# Fitting a minibinder to the mixed surface of an Hpt domain

A surface that interleaves oily, polar and charged side chains sets a binder conflicting demands. Nonpolar groups gain from being covered, while polar groups pay for losing their water unless a partner arrives at the right distance and angle. The Hpt domain-containing protein from Emcibacter presents such a site, built mostly from helices. Here a 66-residue minibinder is altered one mutation at a time, and each variant is compared with the working design, the best one so far. All structures and outcomes are unverified predictions of a structural model, not measurements.

Target sequence: MHHNSKKLDTDQLEQMLGGVNKTQVAPIVEELFRDFSERRAILAAAIQDRDYKSCRIQAHSLKSLSQTFGFEALNQLARKLEEACRNNDDRDIEQIAQGVFDLMGASKEALTLYLAEKGR

Starting binder: MKKFKFPDTEDADEFRDLFVLFKKVLKRNNEEPTLELLTQILERAGEQLEDFELAEDFVEDLREAA

Folding the sequences together gives this model.
């Protein structure tokens, strides 16, 4: 089976979840999704206001969360967004952020489908 | 727990994210985030990240803040 870019690295995800009580998996995932919704709103407002300090902060948090949960594609793009915000590169920031929003949605869907497949 | 903060370093990021998420889960379940529970969260993160020395540093910092 040929490898493509990963919306969800299931080995990394299972490494993170392996020490977590099974009854706590759903609450943790639900809280992650609430956190994503909040960060998406903050990031969108920061970009509209050209507040690249706030944008960089959100990109940094998304980089960390995506690494923890195995969202490899989101992690790579969040790293690029963080760098673009450091450079105040308006056009790159808007384009990369749209990709981040898309990957946040795709990563959520991939995680939801994976957990349903595993009976979680 | 007035003064406990994670350092702004890349190796602290995953610890901080897990710590924040687990604290929010406790609050949603109406559970008090006791020093014991927060210590267990940090120790579990150290096990997952295979960085027991850094986890131990954060547990010590947590206890100093308590």
């Amino acid at each position: 089976m040929h490898h493509n870019s990963k919306k969800l690295d299931t080995d990394q995800l299972e490494q993170m979840l392996g020490g977590v009580n099974k009854t706590q998996v759903a609450p943790i995932v639900e809280e992650l999704f609430r956190d994503f919704s909040e960060r998406r709103a903050i990031l969108a407002a920061a970009i509209q206001d050209r507040d690249y300090k706030s944008c960089r902060i959100q990109a940094h948090s998304l980089k960390s969360l995506s690494q923890t949960f195995g969202f490899e594609a989101l992690n790579q793009l969040a790293r690029k967004l963080e760098e673009a915000c450091r450079n105040n590169d308006d056009r790159d920031i808007e384009q990369i952020a749209q990709g981040v929003f898309d990957l946040m949605g795709a990563s959520k869907e991939a995680l939801t489908l994976y957990l349903a497949e595993k009976g979680r | 727990m007035k003064k406990f903060k994670f350092p702004d370093t890349e190796d602290a990021d995953e610890f901080r994210d897990l710590f924040v998420l687990f604290k929010k889960v406790l609050k949603r379940n109406n559970e008090e985030p006791t020093l014991e529970l927060l210590t267990q969260i940090l120790e579990r993160a150290g096990e997952q990240l295979e960085d027991f020395e850094l986890a131990e540093d954060f547990v010590e910092d947590l206890r100093e803040a308590a």

## Step 1: L18I

The mutation L18I exchanges leucine for its isomer in the binder's first helix. The model cannot place the starting design on the target with confidence, so L18 has no contacts to describe.

Predicted binding is much stronger, and this variant becomes the working design. The binder now settles into position, with I18 against the target's T68. Isoleucine branches next to the backbone, which may put its bulk where the threonine can meet it, although this contact hardly explains so large a change.

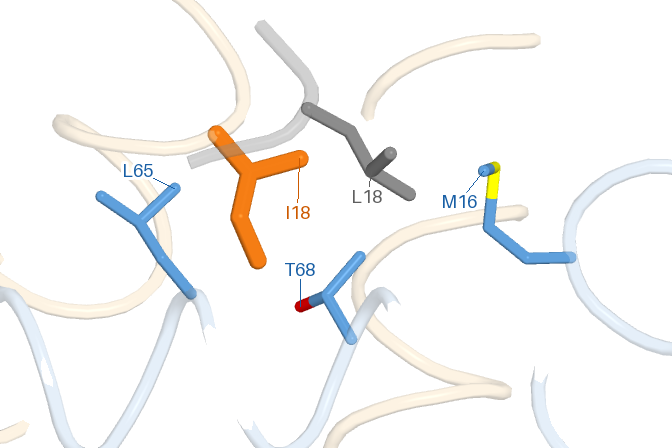
L18I near the target's M16, L65 and T68, with the old side chain gray, the new one orange and target residues blue. Throughout, dashed lines are the polar contacts of just the one model drawn; the description keeps to bonds found in a majority of the models.

## Step 2: K24R

The binder's K24, in the first helix, lies against the target's E31. K24R keeps the positive charge but spreads it over a broad guanidinium group.

The modelled interaction gets weaker, so lysine stays. R24 still touches E31 and adds a salt bridge to the target's E38. Elsewhere, however, the binder's E47 leaves the target's Q15, and the binder's Q48 loses a backbone hydrogen bond with the target's Q12. The local gain may come at the expense of fit along the second helix.

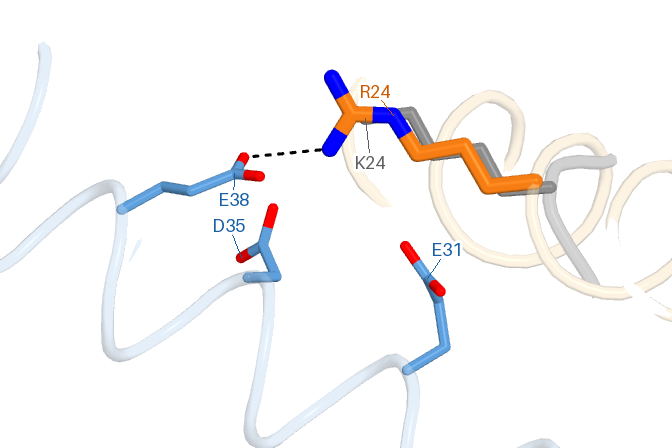
K24R with the target's E31, D35 and E38.

## Step 3: A45L

A45, in the binder's second helix, has no lasting contact with the target. A45L extends its methyl group into a larger nonpolar side chain.

By the model, the variant is more likely to bind, and L45 joins I18 in the working design. The leucine only grazes the target's M16 and T68, but the binder shifts. Its E10 gives up a salt bridge to the target's R56 and a backbone hydrogen bond with H60, moves away from the like-charged E82, and pairs with K63 and R79. The binder's D13 gains a hydrogen bond to H60. The benefit probably comes more from this reseating than from the leucine's own contacts.

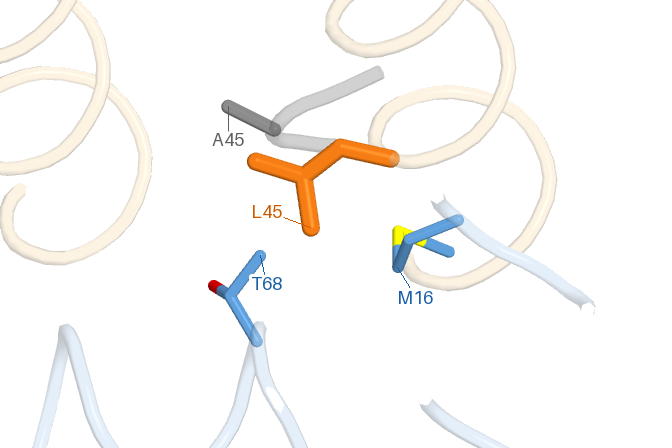
A45L with the target's M16 and T68.

## Step 4: E14R

E14, in the binder's first helix, rests on the target's S64 and Q67 and hydrogen-bonds to T68, including its backbone. E14R reverses the charge and lengthens the side chain.

Predicted binding is weaker, and glutamate is retained. R14 touches the same residues and still bonds to T68, but no longer to its backbone. The binder's D17 also loses the target's S61, while the binder's R44 switches its bond from the backbone of the target's L17 to that of G18. Arginine apparently occupies the space without reproducing the geometry of the carboxylate.

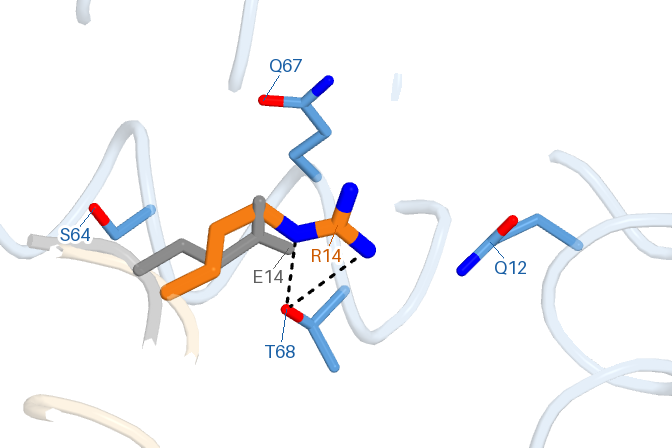
E14R with the target's Q12, S64, Q67 and T68.

## Step 5: Q48A

From the second helix, the binder's Q48 hydrogen-bonds to the target's Q12 and Q15 and leans on M16. Q48A trims it to a methyl group.

The change is computed to be strongly unfavorable and is dropped. A48 makes no persistent contact with the target. An amide can both donate and accept hydrogen bonds, making glutamine a natural partner for other glutamines, and removing it probably loosens this part of the helix.

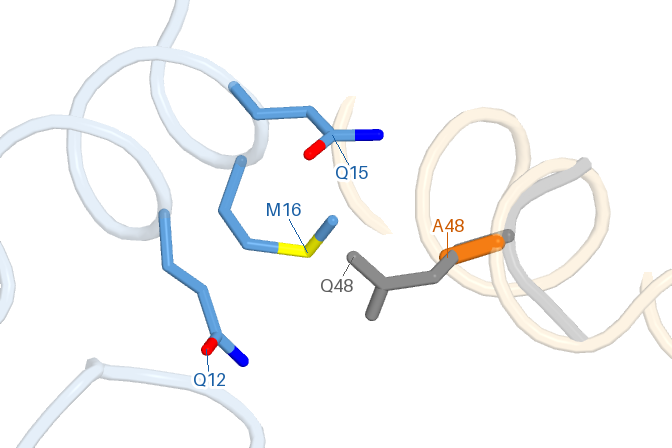
Q48A with the target's Q12, Q15 and M16.

## Step 6: D17Y

The binder's D17, in the first helix, sits against the target's S61 and S64 and hydrogen-bonds to both. D17Y substitutes an aromatic ring bearing a hydroxyl.

This variant is far less likely to bind, by the model, and D17 stays. No reliable arrangement of the complex emerges, so the tyrosine's contacts are unknown. Serines are short and their partners must come close, which a compact carboxylate can presumably do where a large ring cannot.

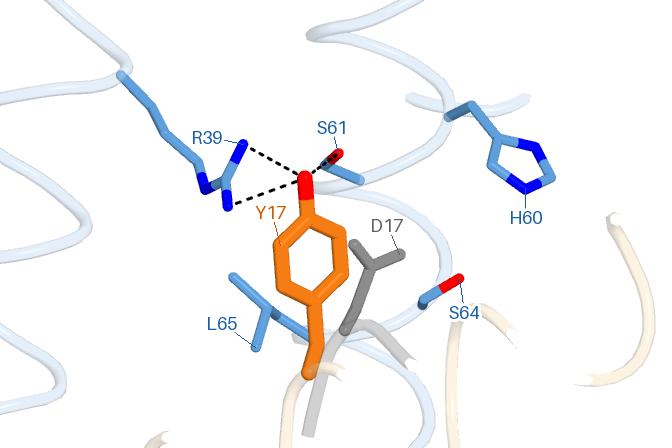
D17Y with the target's R39, H60, S61, S64 and L65.

## Step 7: L21F

L21 projects from the binder's first helix toward the target's L32 and F69, flanked by E31 and D35. L21F offers a larger, flatter hydrophobic group.

The modelled interaction gets much weaker, and the working design keeps leucine. F21 retains those neighbors and also reaches the target's I28 and L65. Yet the binder's E10 loses its salt bridges to K63 and R79, and its D13 loses the bond to H60. The ring may fit only by displacing the helix, sacrificing polar contacts farther along it.

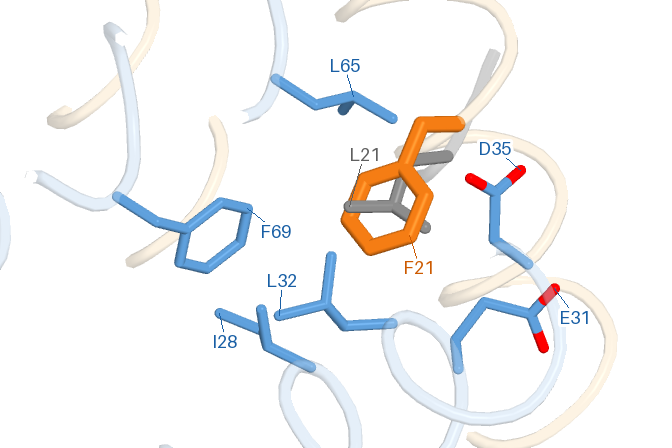
L21F with the target's I28, E31, L32, D35, L65 and F69.

## Step 8: F22L

The binder's F22, also in the first helix, just brushes the target's I28. F22L keeps the position hydrophobic but reduces its size.

Predicted binding is much weaker, so the mutation is set aside. L22 has no regular target contact. The binder's I18, V25 and P33 find new contacts, but its E10 and D13 lose their links to the target's K63, R79 and H60. The slight contact of F22 does not account for this; the ring may instead support the binder's own helix packing.

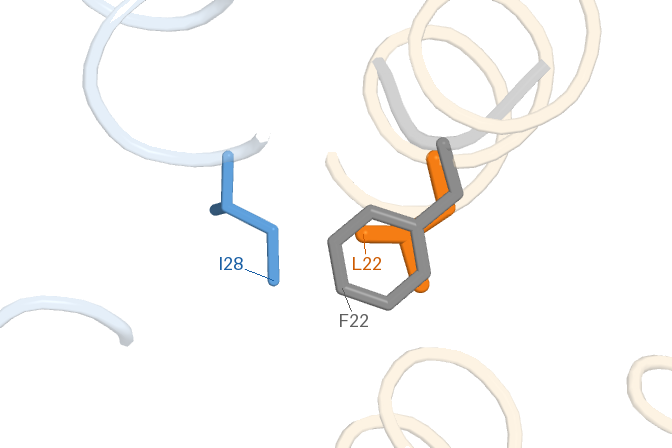
F22L with the target's I28.

## Step 9: Q48M

Q48M replaces the binder's glutamine, bonded to the target's Q12 and Q15 and touching M16, with a flexible nonpolar chain of similar reach.

The model finds this strongly unfavorable, and Q48 remains. M48 lies against the same target residues but forms no hydrogen bonds with them, and the binder's E10 parts from the target's R79. Together with the alanine result, this suggests that filling the space is not enough without the polar group.

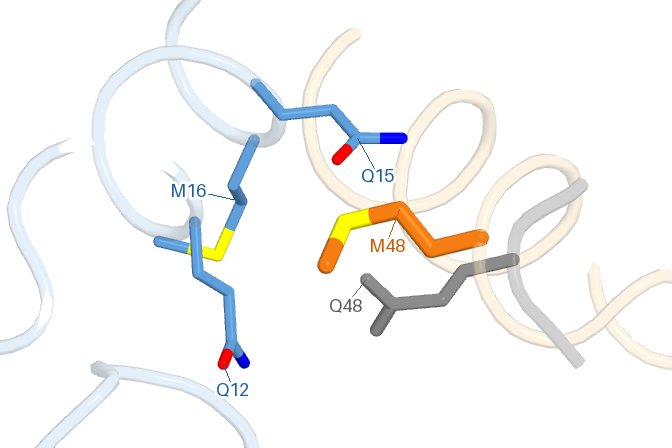
Q48M with the target's Q12, Q15 and M16.

## Step 10: L21T

L21T puts a small, partly polar side chain where the binder's leucine meets the target's E31, L32, D35 and F69.

Binding becomes far less likely in the model, and the variant is discarded. The binder no longer finds a dependable position. Threonine probably leaves the nonpolar surface of L32 and F69 poorly covered. Since phenylalanine also fares badly, the site seems to select for size and shape as well as hydrophobicity.

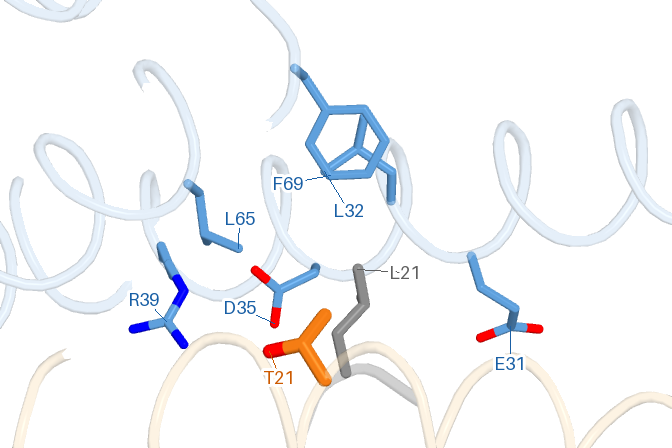
L21T with the target's E31, L32, D35, R39, L65 and F69.

## Step 11: E14D

E14D preserves the charge of the binder's E14 while removing a methylene from the chain that passes the target's S64 and Q67 to bond with T68.

Predicted binding is much weaker, and E14 is kept. D14 still touches S64 but bonds to the target's H60 instead of T68. The binder's D13 loses H60 and its E10 loses R79, while its D17 gains a salt bridge to the target's R39. Aspartate seems too short to reach T68. With the arginine result, this points to a need for both the length and the end group of glutamate.

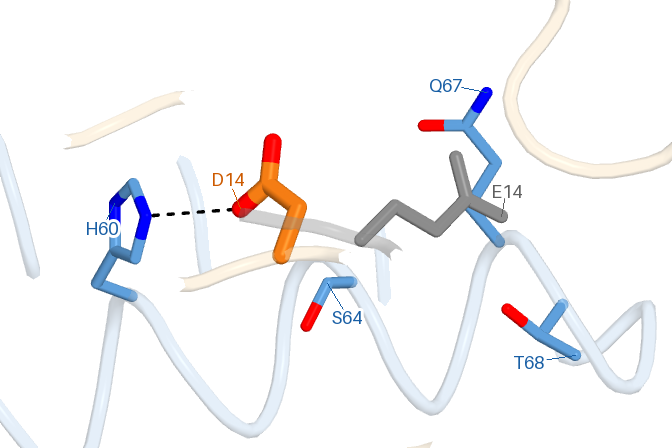
E14D with the target's H60, S64, Q67 and T68.

## Step 12: R28M

Late in the first helix, the binder's R28 forms a salt bridge with the target's E31 while lying against the like-charged R34. R28M keeps a long chain but removes the charge.

The computed effect is strongly unfavorable, so arginine stays. The model can no longer dock the binder convincingly. The attraction to E31 probably matters more than any repulsion from R34.

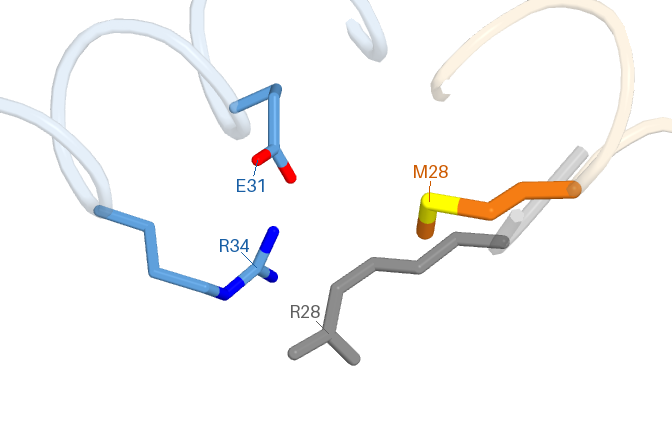
R28M with the target's E31 and R34.

## Step 13: Q48E

Q48E changes the binder's amide, the partner of the target's Q12 and Q15 beside M16, into a carboxylate of nearly the same shape.

The modelled interaction becomes much weaker, and the mutation is not carried forward. E48 bonds only to Q12. The binder's R44 trades the backbone of the target's M16 for that of Q15, and its E10 loses K63 and R79. A carboxylate accepts hydrogen bonds but cannot donate them, so the missing donor, the added charge or both may be responsible.

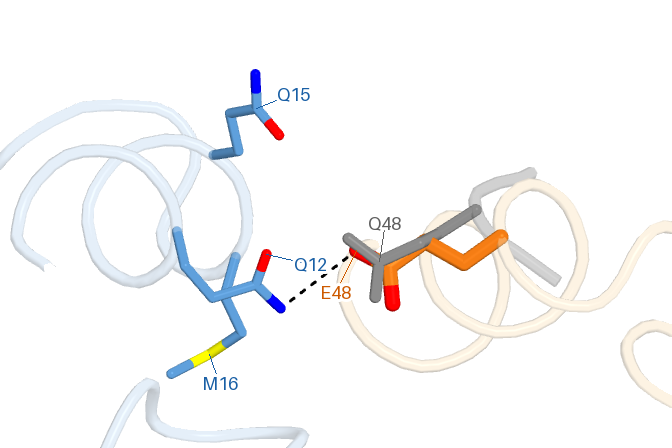
Q48E with the target's Q12, Q15 and M16.

## Step 14: L37F

L37, in the binder's second helix, nestles against the target's V25 and I28. L37F presents an aromatic ring to this nonpolar patch.

By the model, the variant is much less likely to bind, and leucine is retained. F37 extends its contacts to the target's V20 and Q24. Meanwhile, the binder's E14 loses its bond to the backbone of the target's T68, and its R44 stops resting on M16. As at position 21, extra bulk seems to disturb the fit elsewhere.

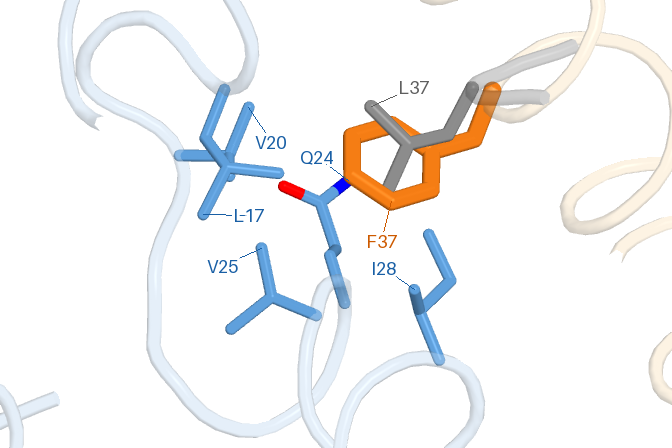
L37F with the target's L17, V20, Q24, V25 and I28.

## Step 15: L38V

The neighboring binder residue, L38, also contacts the target's I28. L38V shortens it and moves the branch toward the backbone.

Predicted binding is weaker, and L38 stays. V38 still reaches I28, and the binder's I18 and V25 gain contacts with the target's L65 and I28, respectively. However, the binder's E10 loses R79 and its E14 loses the T68 backbone. The local contact does not explain the outcome, though valine's smaller volume or lower helix propensity could alter how the helices sit.

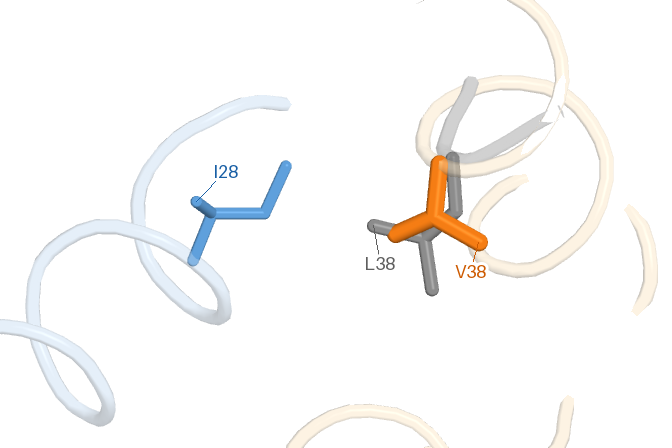
L38V with the target's I28.

## Step 16: Q48N

Q48N keeps the amide that the binder presents to the target's Q12 and Q15, but shortens the chain that carries it beside M16.

The mutation is computed to be highly unfavorable and is left behind. The complex has no well-defined structure in the model. Asparagine may hold its amide too far from the target's glutamines, suggesting that reach matters alongside chemistry.

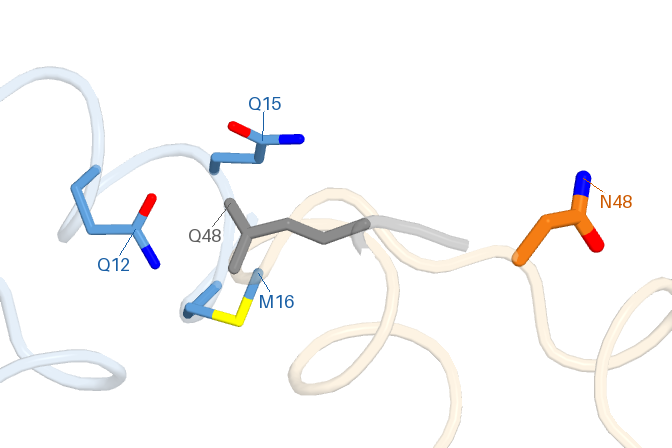
Q48N, laid onto the earlier design's pose, with the target's Q12, Q15 and M16.

## Step 17: I18F

The binder's I18 lies against the target's T68. I18F replaces this branched side chain with an aromatic one.

The modelled interaction is much weaker, so isoleucine remains. F18 touches the target's L65 and F69 as well as T68, and the binder's D17 pairs with R39. But the binder's E10, D13 and E14 lose contacts with the target's R79, H60 and Q67, respectively. Given the poor showing of the original leucine, the preference here appears to be for isoleucine's particular shape.

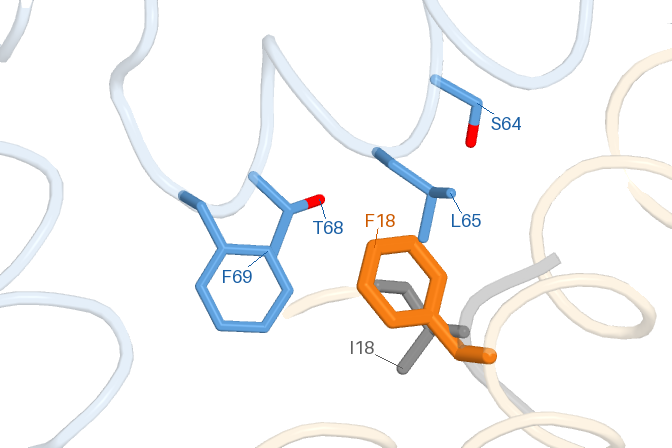
I18F with the target's S64, L65, T68 and F69.

## Step 18: Q48L

Q48L places a branched hydrocarbon where the binder's glutamine bonds to the target's Q12 and Q15 and touches M16.

Predicted binding is far weaker, and glutamine stays. L48 touches only Q15. The binder's F4, K5 and E14 make new contacts with the target's Q12, Q67 and S64, respectively, while its E10 and D13 lose K63, R79 and H60. Like every other replacement tried here, leucine cannot hold an amide at glutamine's distance, the likely common cause.

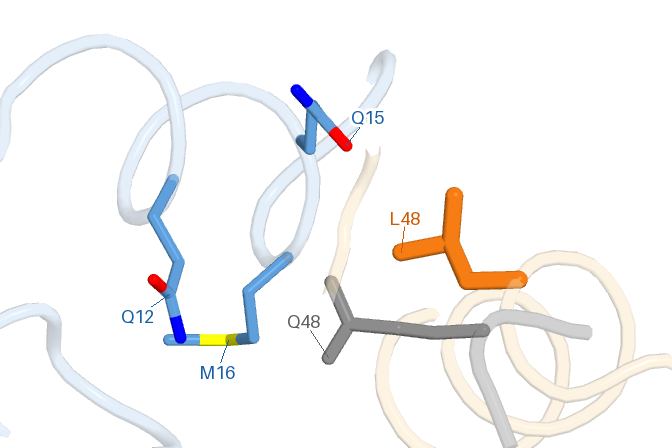
Q48L with the target's Q12, Q15 and M16.

## The resulting design

The best design overall carries L18I and A45L. Its predicted binding is much stronger than that of the starting design, and the model is confident of its interface.

Final binder: MKKFKFPDTEDADEFRDIFVLFKKVLKRNNEEPTLELLTQILERLGEQLEDFELAEDFVEDLREAA

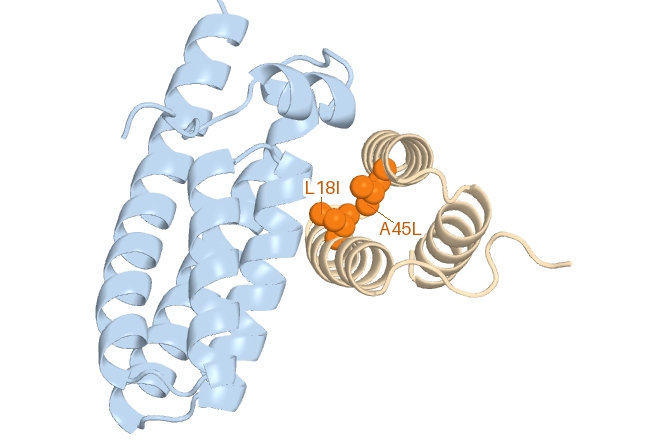
The final complex, with the target pale blue, the binder pale orange and the side chains that differ from the start as orange spheres.

## What this target wants from a binder

The predictions favor closely fitted aliphatic side chains. The binder's I18 meets the target's T68, its L21 meets L32 and F69, and its L37 and L38 cover the patch around I28. The binder's F22 and L45 are also favored despite little direct contact, perhaps because they set its shape and seating.

Around these, the model prefers polar groups of the right reach: glutamate at binder position 14 for the target's T68, aspartate at 17 for S61 and S64, and glutamine at 48 for Q12 and Q15. It favors arginine at 28 for the target's E31, and lysine at 24, which in the final complex pairs with D35 and E38. The binder's E10, D13 and R44, though never mutated, add links to the target's K63 and R79, to H60, and to the backbone of M16 and L17, respectively.

The predictions argue against aromatic rings at binder positions 17, 18, 21 and 37, smaller side chains at 14, 21, 22 and 38, and removing the charge at 28 or the glutamine at 48. Above all, they discourage adding local contacts at the cost of the polar network farther along the helices.